The target was the restriction endonuclease subunit S from Streptococcus.

Target sequence: MNWVQTTLNYIGIISTGNTPSKNSPENYGGEIPFYKPADLLQGELYNATEYLSVLGNTKSRKIKAGSILINGIGNIGIAGIVRVNGAFNQQMHGIEVFNFVNSKFLLLAIQSDFVQKQFKNNTSSTTIPILNKTRFSQTIINFPGIRTQKLIITKAEKLFEKVSQFPE

Starting minibinder sequence: MISFQQLVDRIGEKKVQEILKEVADEYKEKYKKDKKKGKSEKSRLEYTALLIILNMLFGIPIQ

The two are predicted to dock like this:
């Protein structure tokens, strides 16, 4: 079989963000991106709407370029790829993938109907949906070898570009 | 490079799926023509990759 069924906690290191105290304004105003759910709309996160100082970053949950961030409160399942090392807030989960995982492939898999339905089934509230770290970590994914991951991404990106050129 | 999420936000998931199914029919016809000519390995792999992508994104069964 070319594909292995597993869960997210076996393909990377999962963490939940935090927010350095806003009562201490010296934590903010530097050059370290502090990612929030709105930033995920970029898809690939080169910028943030807010930045930490070096001091603020000593108090943060850090995330490396190549990792995936996903919104865990509200609009569950919106996701993006980190492109600049930074930090992220408590509303999101991050996964720092192992070297056998292509980040673009994992983003595509997260966006799939199969994964998105699991997120919706595992939310804890109808007023403000929450997907906690444990349930996020236990999300089932079907996962091929790295060479197949790269082939699928190459084809998917070409297809998405072609679709983007169709009239509405 | 535009993402799947960005496409869905722009035109809706149903429309993205419809367009990709039309592209899949084109790939299937290319494969059928190449198969009759006896040189179909490339077009078979391209069609197979597209079927995998449709299955991943929309849950459409692979034949």
């Amino acid at each position: 079989m070319n594909w292995v069924q597993t869960t997210l906690n076996y393909i990377g290191i999962i963490s939940t963000g935090n927010t350095p105290s806003k009562n201490s304004p010296e934590n903010y105003g530097g050059e370290i991106p502090f990612y929030k759910p709105a930033d995920l709309l970029q898809g690939e996160l080169y910028n943030a709407t807010e930045y930490l100082s070096v001091l603020g970053n000593t108090k943060s949950r850090k995330i490396k370029a190549g990792s995936i961030l996903i919104n865990g409160i509200g609009n569950i399942g919106i996701a993006g790829i980190v492109r600049v090392n930074g930090a992220f807030n408590q509303q999101m989960h991050g996964i720092e993938v192992f070297n056998f995982v292509n980040s673009k492939f994992l983003l595509l898999a997260i966006q799939s109907d199969f994964v998105q339905k699991q997120f919706k089934n595992n939310t804890s509230s109808t007023t403000i949906p929450i997907l906690n770290k444990t349930r996020f970590s236990q999300t089932i994914i079907n996962f091929p070898g790295i060479r197949t991951q790269k082939l699928i991404i190459t084809k998917a990106e070409k297809l998405f570009e072609k679709v983007s050129q169709f009239p509405e | 490079m535009i993402s799947f999420q960005q496409l869905v936000d722009r035109i809706g998931e149903k429309k993205v799926q419809e367009i990709l199914k039309e592209v899949a029919d084109e790939y299937k016809e290319k494969y059928k023509k190449d198969k009759k000519k006896g040189k179909s390995e490339k077009s078979r792999l391209e069609y197979t990759a597209l079927l995998i992508i449709l299955n991943m994104l929309f849950g459409i069964p692979i034949q």

All structures and binding outcomes described here came from computation, not from experiment.

The first design carried Glu46Asp, in helix 3 of the binder, and was strongly favored by the calculation over the starting sequence. Both residues formed a salt bridge with target Lys155, so the charge pairing did not explain the gain. The shorter side chain may have let the binder settle more closely, since binder Val23 now reached target Phe166 and binder Tyr27 reached target Leu159. This design became the baseline.

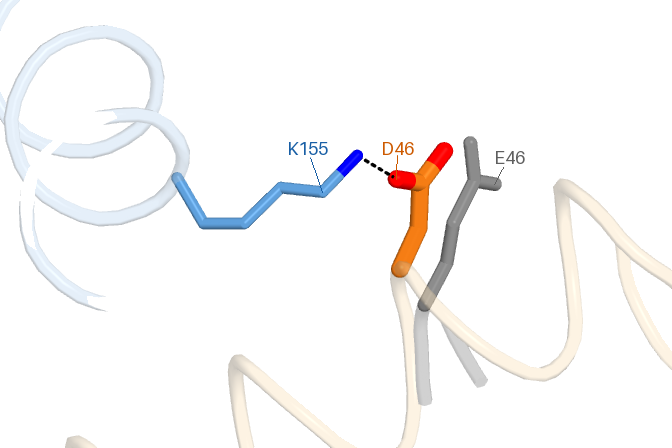
Glu46Asp beside target Lys155, with the old side chain in gray, the new one in orange and the target residue in blue. In every panel, a dashed line is a polar contact in that particular model; a bond that most other predictions lack is treated as absent in the text.

Ile53Trp, also in helix 3, was predicted to impair binding severely. The isoleucine had rested against target Lys155 and Ala156, whereas the tryptophan design could not be placed on the target with confidence. The indole was probably too large for a position so close to the target helix, and Ile53 was retained.

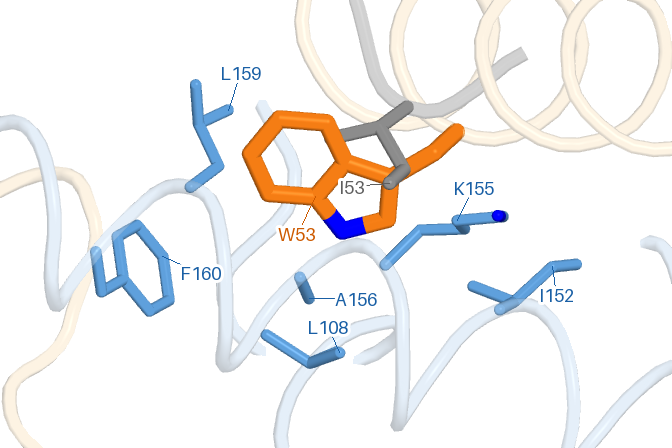
Ile53Trp among target Leu108, Ile152, Lys155, Ala156, Leu159 and Phe160.

With Met56Tyr, predicted binding was greatly reduced. In the baseline, this helix 3 methionine lay among target Trp3, Phe105, Leu108, Ala109 and Ile152, but tyrosine kept only the contact with Trp3. This suggested that the hydrophobic hollow suited a flexible, nonpolar chain better than a rigid ring bearing a hydroxyl. The mutation was dropped.

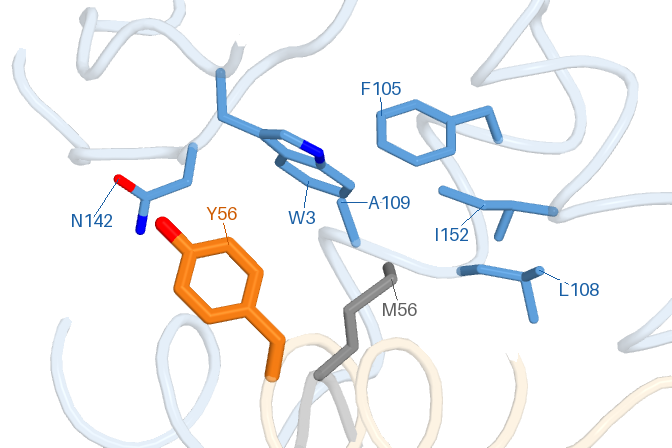
Met56Tyr with target Trp3, Phe105, Leu108, Ala109 and Ile152.

The combination of Phe4Met, Leu7Val and Ile53Val was strongly disfavored by the calculation and was not kept. In helix 1, binder Phe4 had contacted target Gln111 and Phe160, and binder Leu7 had covered target Phe160, Val163 and Ser164. No reliable complex emerged once these residues and Ile53 were trimmed. Lost hydrophobic volume was a plausible cause, although no single mutation could be blamed.

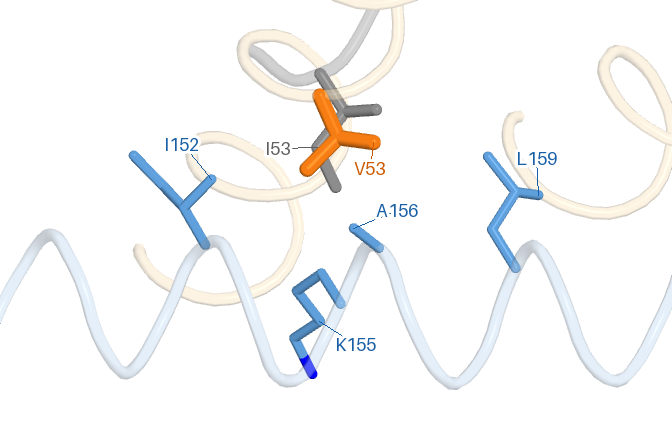
Ile53Val facing target Ile152, Lys155, Ala156 and Leu159.

Glu26Pro, in helix 2, was expected to reduce affinity sharply. The glutamate had formed a salt bridge with target Lys162, while proline made no lasting contact with the target. Because proline lacks the amide hydrogen needed for helical hydrogen bonding, distortion of helix 2 may have mattered more than the missing charge. The baseline stood.

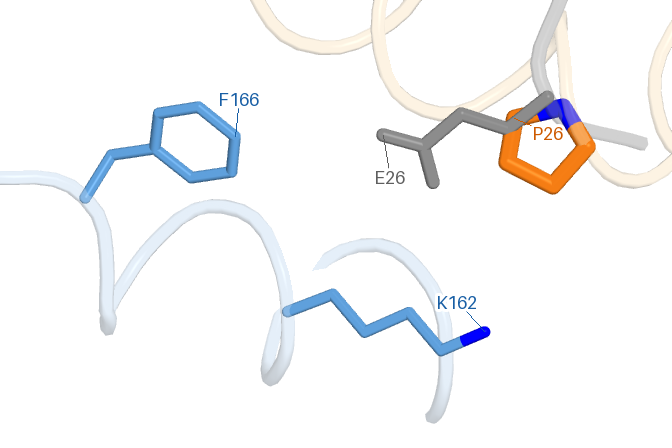
Glu26Pro near target Lys162 and Phe166.

A design combining Phe4Met, Ile11Pro and Leu57Tyr was predicted to bind far less well and was set aside. Binder Phe4 and Leu57 had both leaned on target Phe160, and binder Ile11 on target Glu168. Leu57 had also touched target Leu108 and shared a backbone hydrogen bond with target Asp113. The new design had no dependable placement, so a proline in helix 1 and altered packing around Phe160 both remained possible causes.

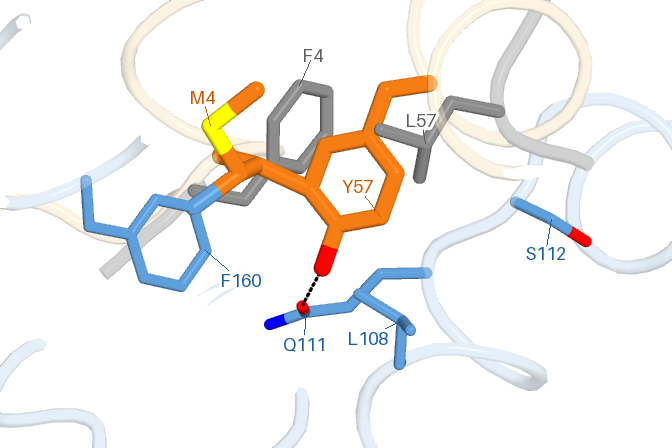
Leu57Tyr and Phe4Met with target Leu108, Gln111, Ser112 and Phe160.

Ala49Asn, in helix 3, was heavily disfavored by the calculation. Alanine had sat against target Lys155, whereas asparagine only grazed that residue and target Leu151, and binder Tyr27 lost its contact with target Leu159. A polar amide was probably costly to remove from water at this largely aliphatic surface. It was not carried forward.

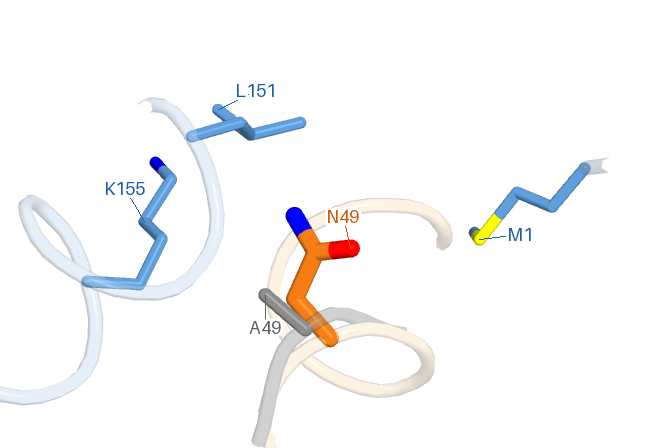
Ala49Asn beside target Met1, Leu151 and Lys155.

At the same position, Ala49Leu was predicted to improve binding. Leucine kept the contact with target Lys155 and extended to target Leu151 and Ile152. Among other shifts, binder Tyr27 moved from target Leu159 to a hydrogen bond with Lys155, and binder Leu20 took up contact with Leu159. As leucine and asparagine are similar in shape, their contrast pointed to a preference for nonpolar character. The leucine design became the baseline.

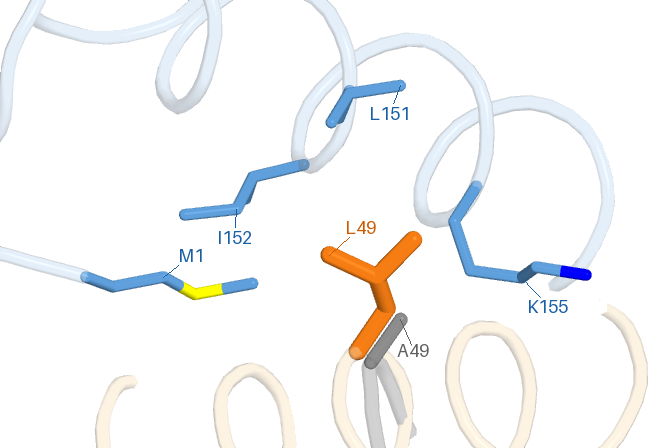
Ala49Leu with target Met1, Leu151, Ile152 and Lys155.

Predicted binding fell steeply with Phe58Arg, in helix 3. Both side chains merely brushed target Asp113, and arginine formed no salt bridge despite its complementary charge. The local contacts therefore did not explain the result. Binder Tyr27 lost target Lys155 and binder Leu20 lost target Val163, hinting that phenylalanine supported the arrangement of the binder's own helices. Phe58 was retained.

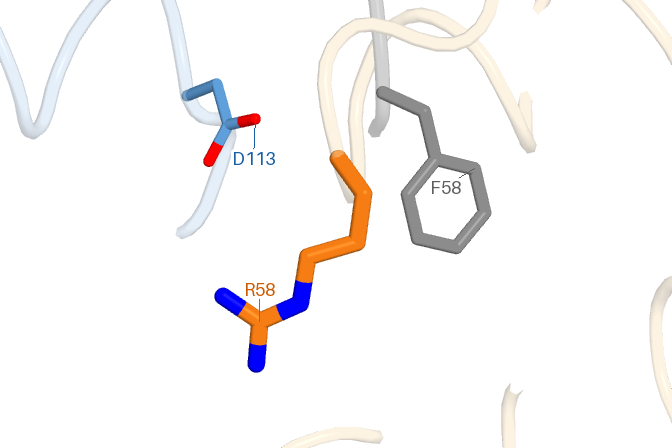
Phe58Arg near target Asp113.

Val23Leu, in helix 2, left predicted binding essentially unchanged. Valine had rested on target Lys162, while leucine made only glancing contact with target Leu159, Lys162, Val163 and Phe166. The salt bridge between binder Glu26 and target Lys162 disappeared without evident net cost. The baseline kept valine.

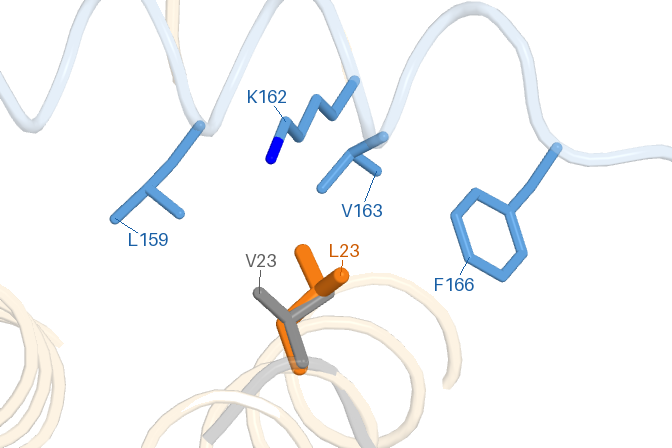
Val23Leu among target Leu159, Lys162, Val163 and Phe166.

Asp46Ala was neither favored nor disfavored by the calculation. Alanine gave up the salt bridge with target Lys155 and scarcely reached that residue, while binder Phe4 and Ile53 gained contacts with target Gln111 and Leu159, respectively. The charge thus appeared dispensable, and the earlier benefit of aspartate over glutamate may have reflected its shorter length. Asp46 stayed in the baseline.

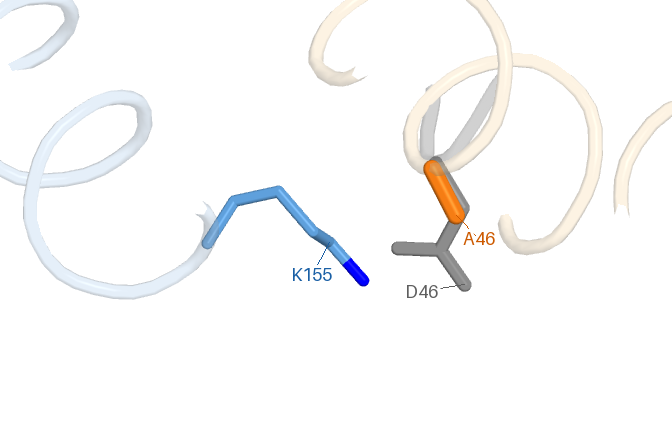
Asp46Ala beside target Lys155.

Together, Ile2Lys, Arg10Tyr and Met56His were expected to reduce affinity greatly, and none was kept. Binder Ile2 had lain against target Phe160 and Ser164, and binder Met56 against target Phe105, Leu108 and Ala109, whereas binder Arg10 had only skimmed the target. The new complex was too uncertain for contacts to be assigned. Placing polar side chains at two hydrophobic sites was a likely cause, though the effects were not separable.

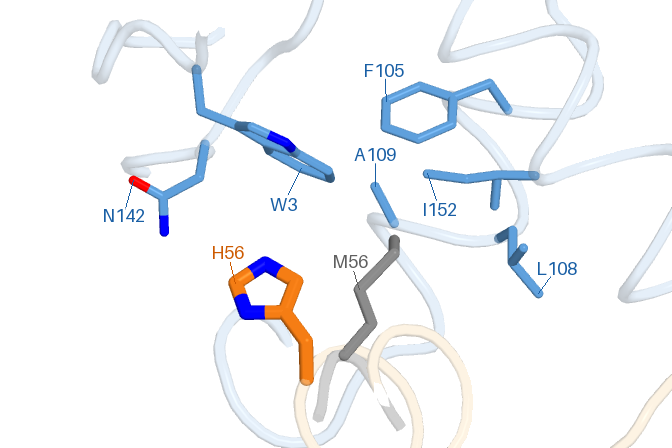
Met56His with target Trp3, Phe105, Leu108, Ala109 and Ile152.

Leu7Ile was predicted to impair binding. Both isomers contacted target Phe160, Val163 and Ser164, so the immediate partners offered no explanation. Elsewhere, the changes included a new hydrogen bond from binder Arg10 to the backbone of target Phe166 and loss of the backbone bond between binder Leu57 and target Asp113. Branching at the beta carbon may have altered how helix 1 sat, and leucine was retained.

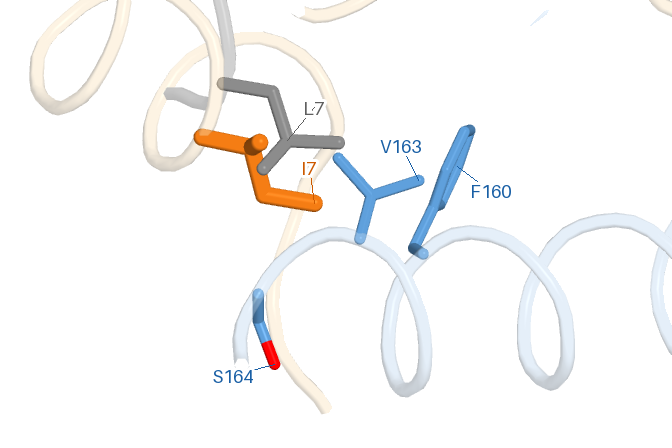
Leu7Ile against target Phe160, Val163 and Ser164.

Ser3Thr, in the binder's N-terminal loop, was expected to enhance affinity. Serine had lightly touched target Gln111 and Phe160, and threonine added equally faint contacts with target Gly43 and Leu107. The backbone of binder Met1 gained a hydrogen bond to target Glu44, and binder Gln5 and Ile53 met target Ile78 and Leu159, respectively, although binder Leu57 lost its bond to target Asp113. The added methyl group may have acted indirectly, by positioning the N-terminus. Thr3 entered the baseline.

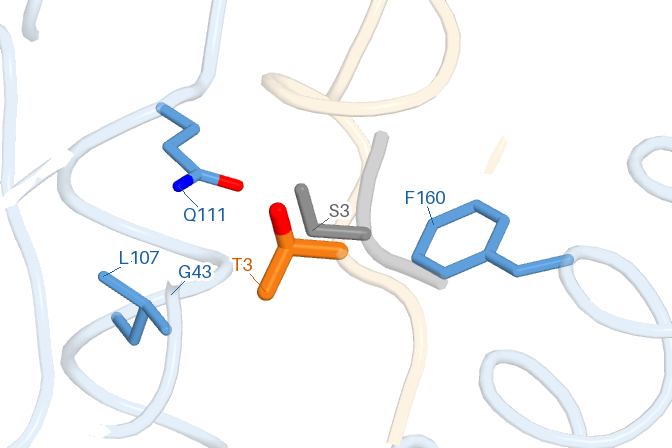
Ser3Thr with target Gly43, Leu107, Gln111 and Phe160.

The calculation strongly disfavored a design carrying Gln5Ile, Ile19Asn and Leu49Asp. At binder position 5, isoleucine lost the glutamine's contact with target Ile78 and its hydrogen bond to the backbone of target Ala79. Binder Asn19 still met target Val163 and Phe166, but with a polar group. Binder Asp49 formed a salt bridge with target Lys155 while losing target Leu151 and Ile152. The result was consistent with a nonpolar preference at position 49 without isolating it, and the baseline was unaltered.

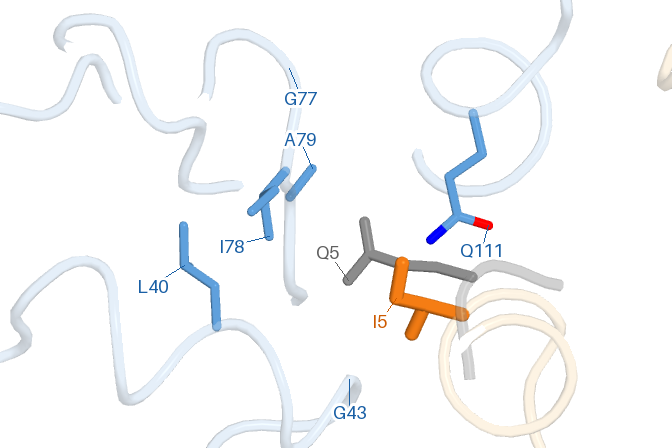
Gln5Ile near target Leu40, Gly43, Ile78, Ala79 and Gln111.

When Phe4His, Val23Ile and Ala24Lys were introduced together, predicted binding was much reduced. Binder His4 did not hold the contact that phenylalanine had made with target Phe160, and the neighboring binder Gln6 lost its hydrogen bonds to the backbone of target Leu41 and Gln42. Binder Ile23 touched target Leu159 as well as Lys162, and position 24 had no stable target partner before or after. Loosening of helix 1 was a plausible but unproven cause, and the mutations were discarded.

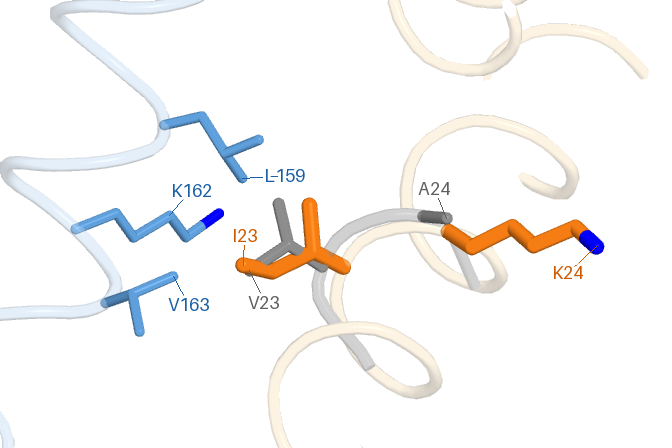
Val23Ile and Ala24Lys with target Leu159, Lys162 and Val163.

Ile19Pro, Glu26His and Leu45Ile were jointly predicted to impair binding by a wide margin. Like isoleucine, binder Pro19 contacted target Val163 and Phe166, but binder His26 lost the salt bridge to target Lys162, and binder Ile45 lost a faint contact with target Met1. Proline may have destabilized helix 2, although its share of the effect was unknown. The baseline was kept.

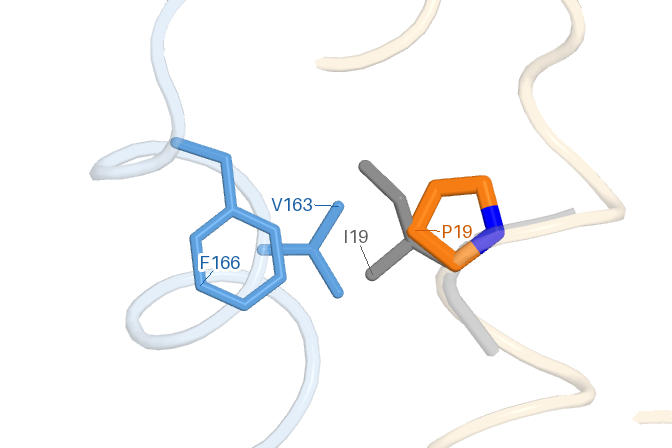
Ile19Pro beside target Val163 and Phe166.

Val23Leu was then examined in the baseline containing Thr3, and predicted binding was about the same. Here leucine rested on target Lys162, as valine had. Binder Arg10 and Glu26 lost their salt bridges with target Glu168 and Lys162, respectively, while binder Met56 reached target Trp3 and binder Leu57 regained its backbone bond to target Asp113. Gains and losses apparently balanced, and the mutation was not adopted.

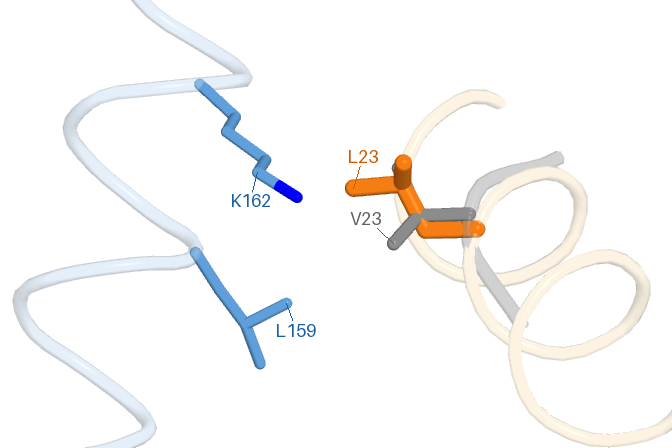
Val23Leu with target Leu159 and Lys162.

The design combining Ile11Phe, Val23Leu and Leu50Val was favored by the calculation and became the baseline. Where binder Ile11 had contacted only target Glu168, phenylalanine also spread across target Val163, Ser164 and Phe166. Binder Leu23 met target Leu159 and Lys162, and binder Val50 kept Leu159 while adding target Lys155. The salt bridge from binder Glu26 was again lost. Since Val23Leu alone had been neutral, the broader aromatic packing was an attractive explanation, but neither Ile11Phe nor Leu50Val was tested separately.

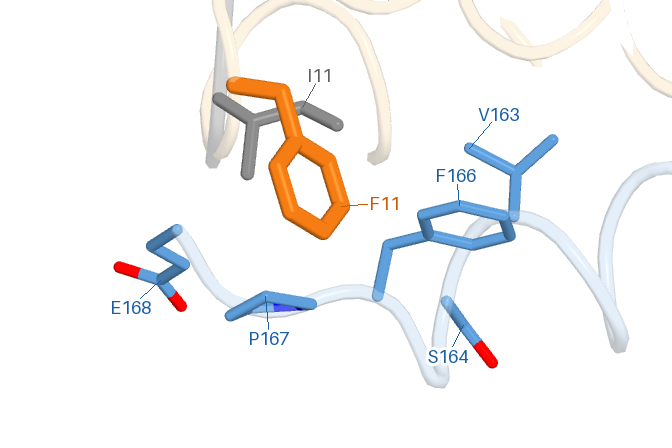
Ile11Phe against target Val163, Ser164, Phe166, Pro167 and Glu168.

This design was the best overall and was predicted to bind far better than the starting minibinder. It carried Ser3Thr, Ile11Phe, Val23Leu, Glu46Asp, Ala49Leu and Leu50Val, and its interface was modelled with confidence.

Final sequence: MITFQQLVDRFGEKKVQEILKELADEYKEKYKKDKKKGKSEKSRLDYTLVLIILNMLFGIPIQ

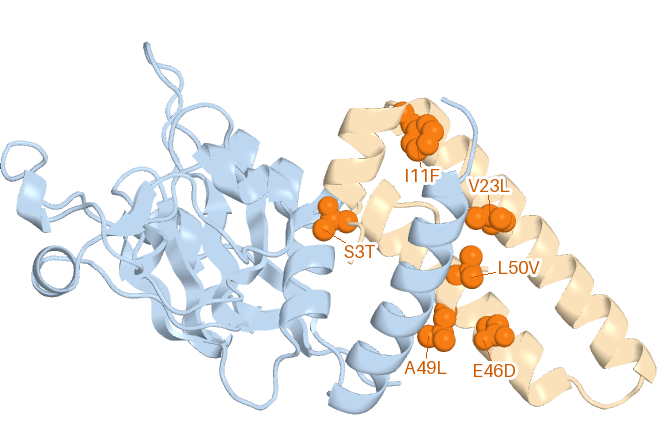
The final complex, with the target in pale blue, the binder in pale orange and side chains that differ from the start as orange spheres.

Taken together, the predictions favored a binder that laid a broad nonpolar face along the target helix running from Leu151 to Ser164. Binder Ile2, Phe4, Leu7 and Leu57 surrounded target Phe160, while binder Phe11, Ile19, Leu20 and Leu23 covered the stretch around target Leu159, Val163 and Phe166. In helix 3, the preferred residues were leucine at position 49 against target Leu151 and Ile152, isoleucine at position 53 against target Ala156, and flexible methionine at position 56 against target Phe105, Leu108 and Ala109. Threonine at binder position 3 and phenylalanine at position 58 were also preferred, despite little direct contact.

Polar contacts from binder Gln6, Arg10, Tyr27 and Asp46 bordered this face, but salt bridges appeared secondary to fit: position 46 did about as well with alanine as with aspartate, and the bridge from binder Glu26 could be spared. The predictions argued against large aromatic rings at binder positions 53 and 56, polar residues at 49, beta branching at 7 and arginine at 58, and they disfavored every design that placed a proline within a helix.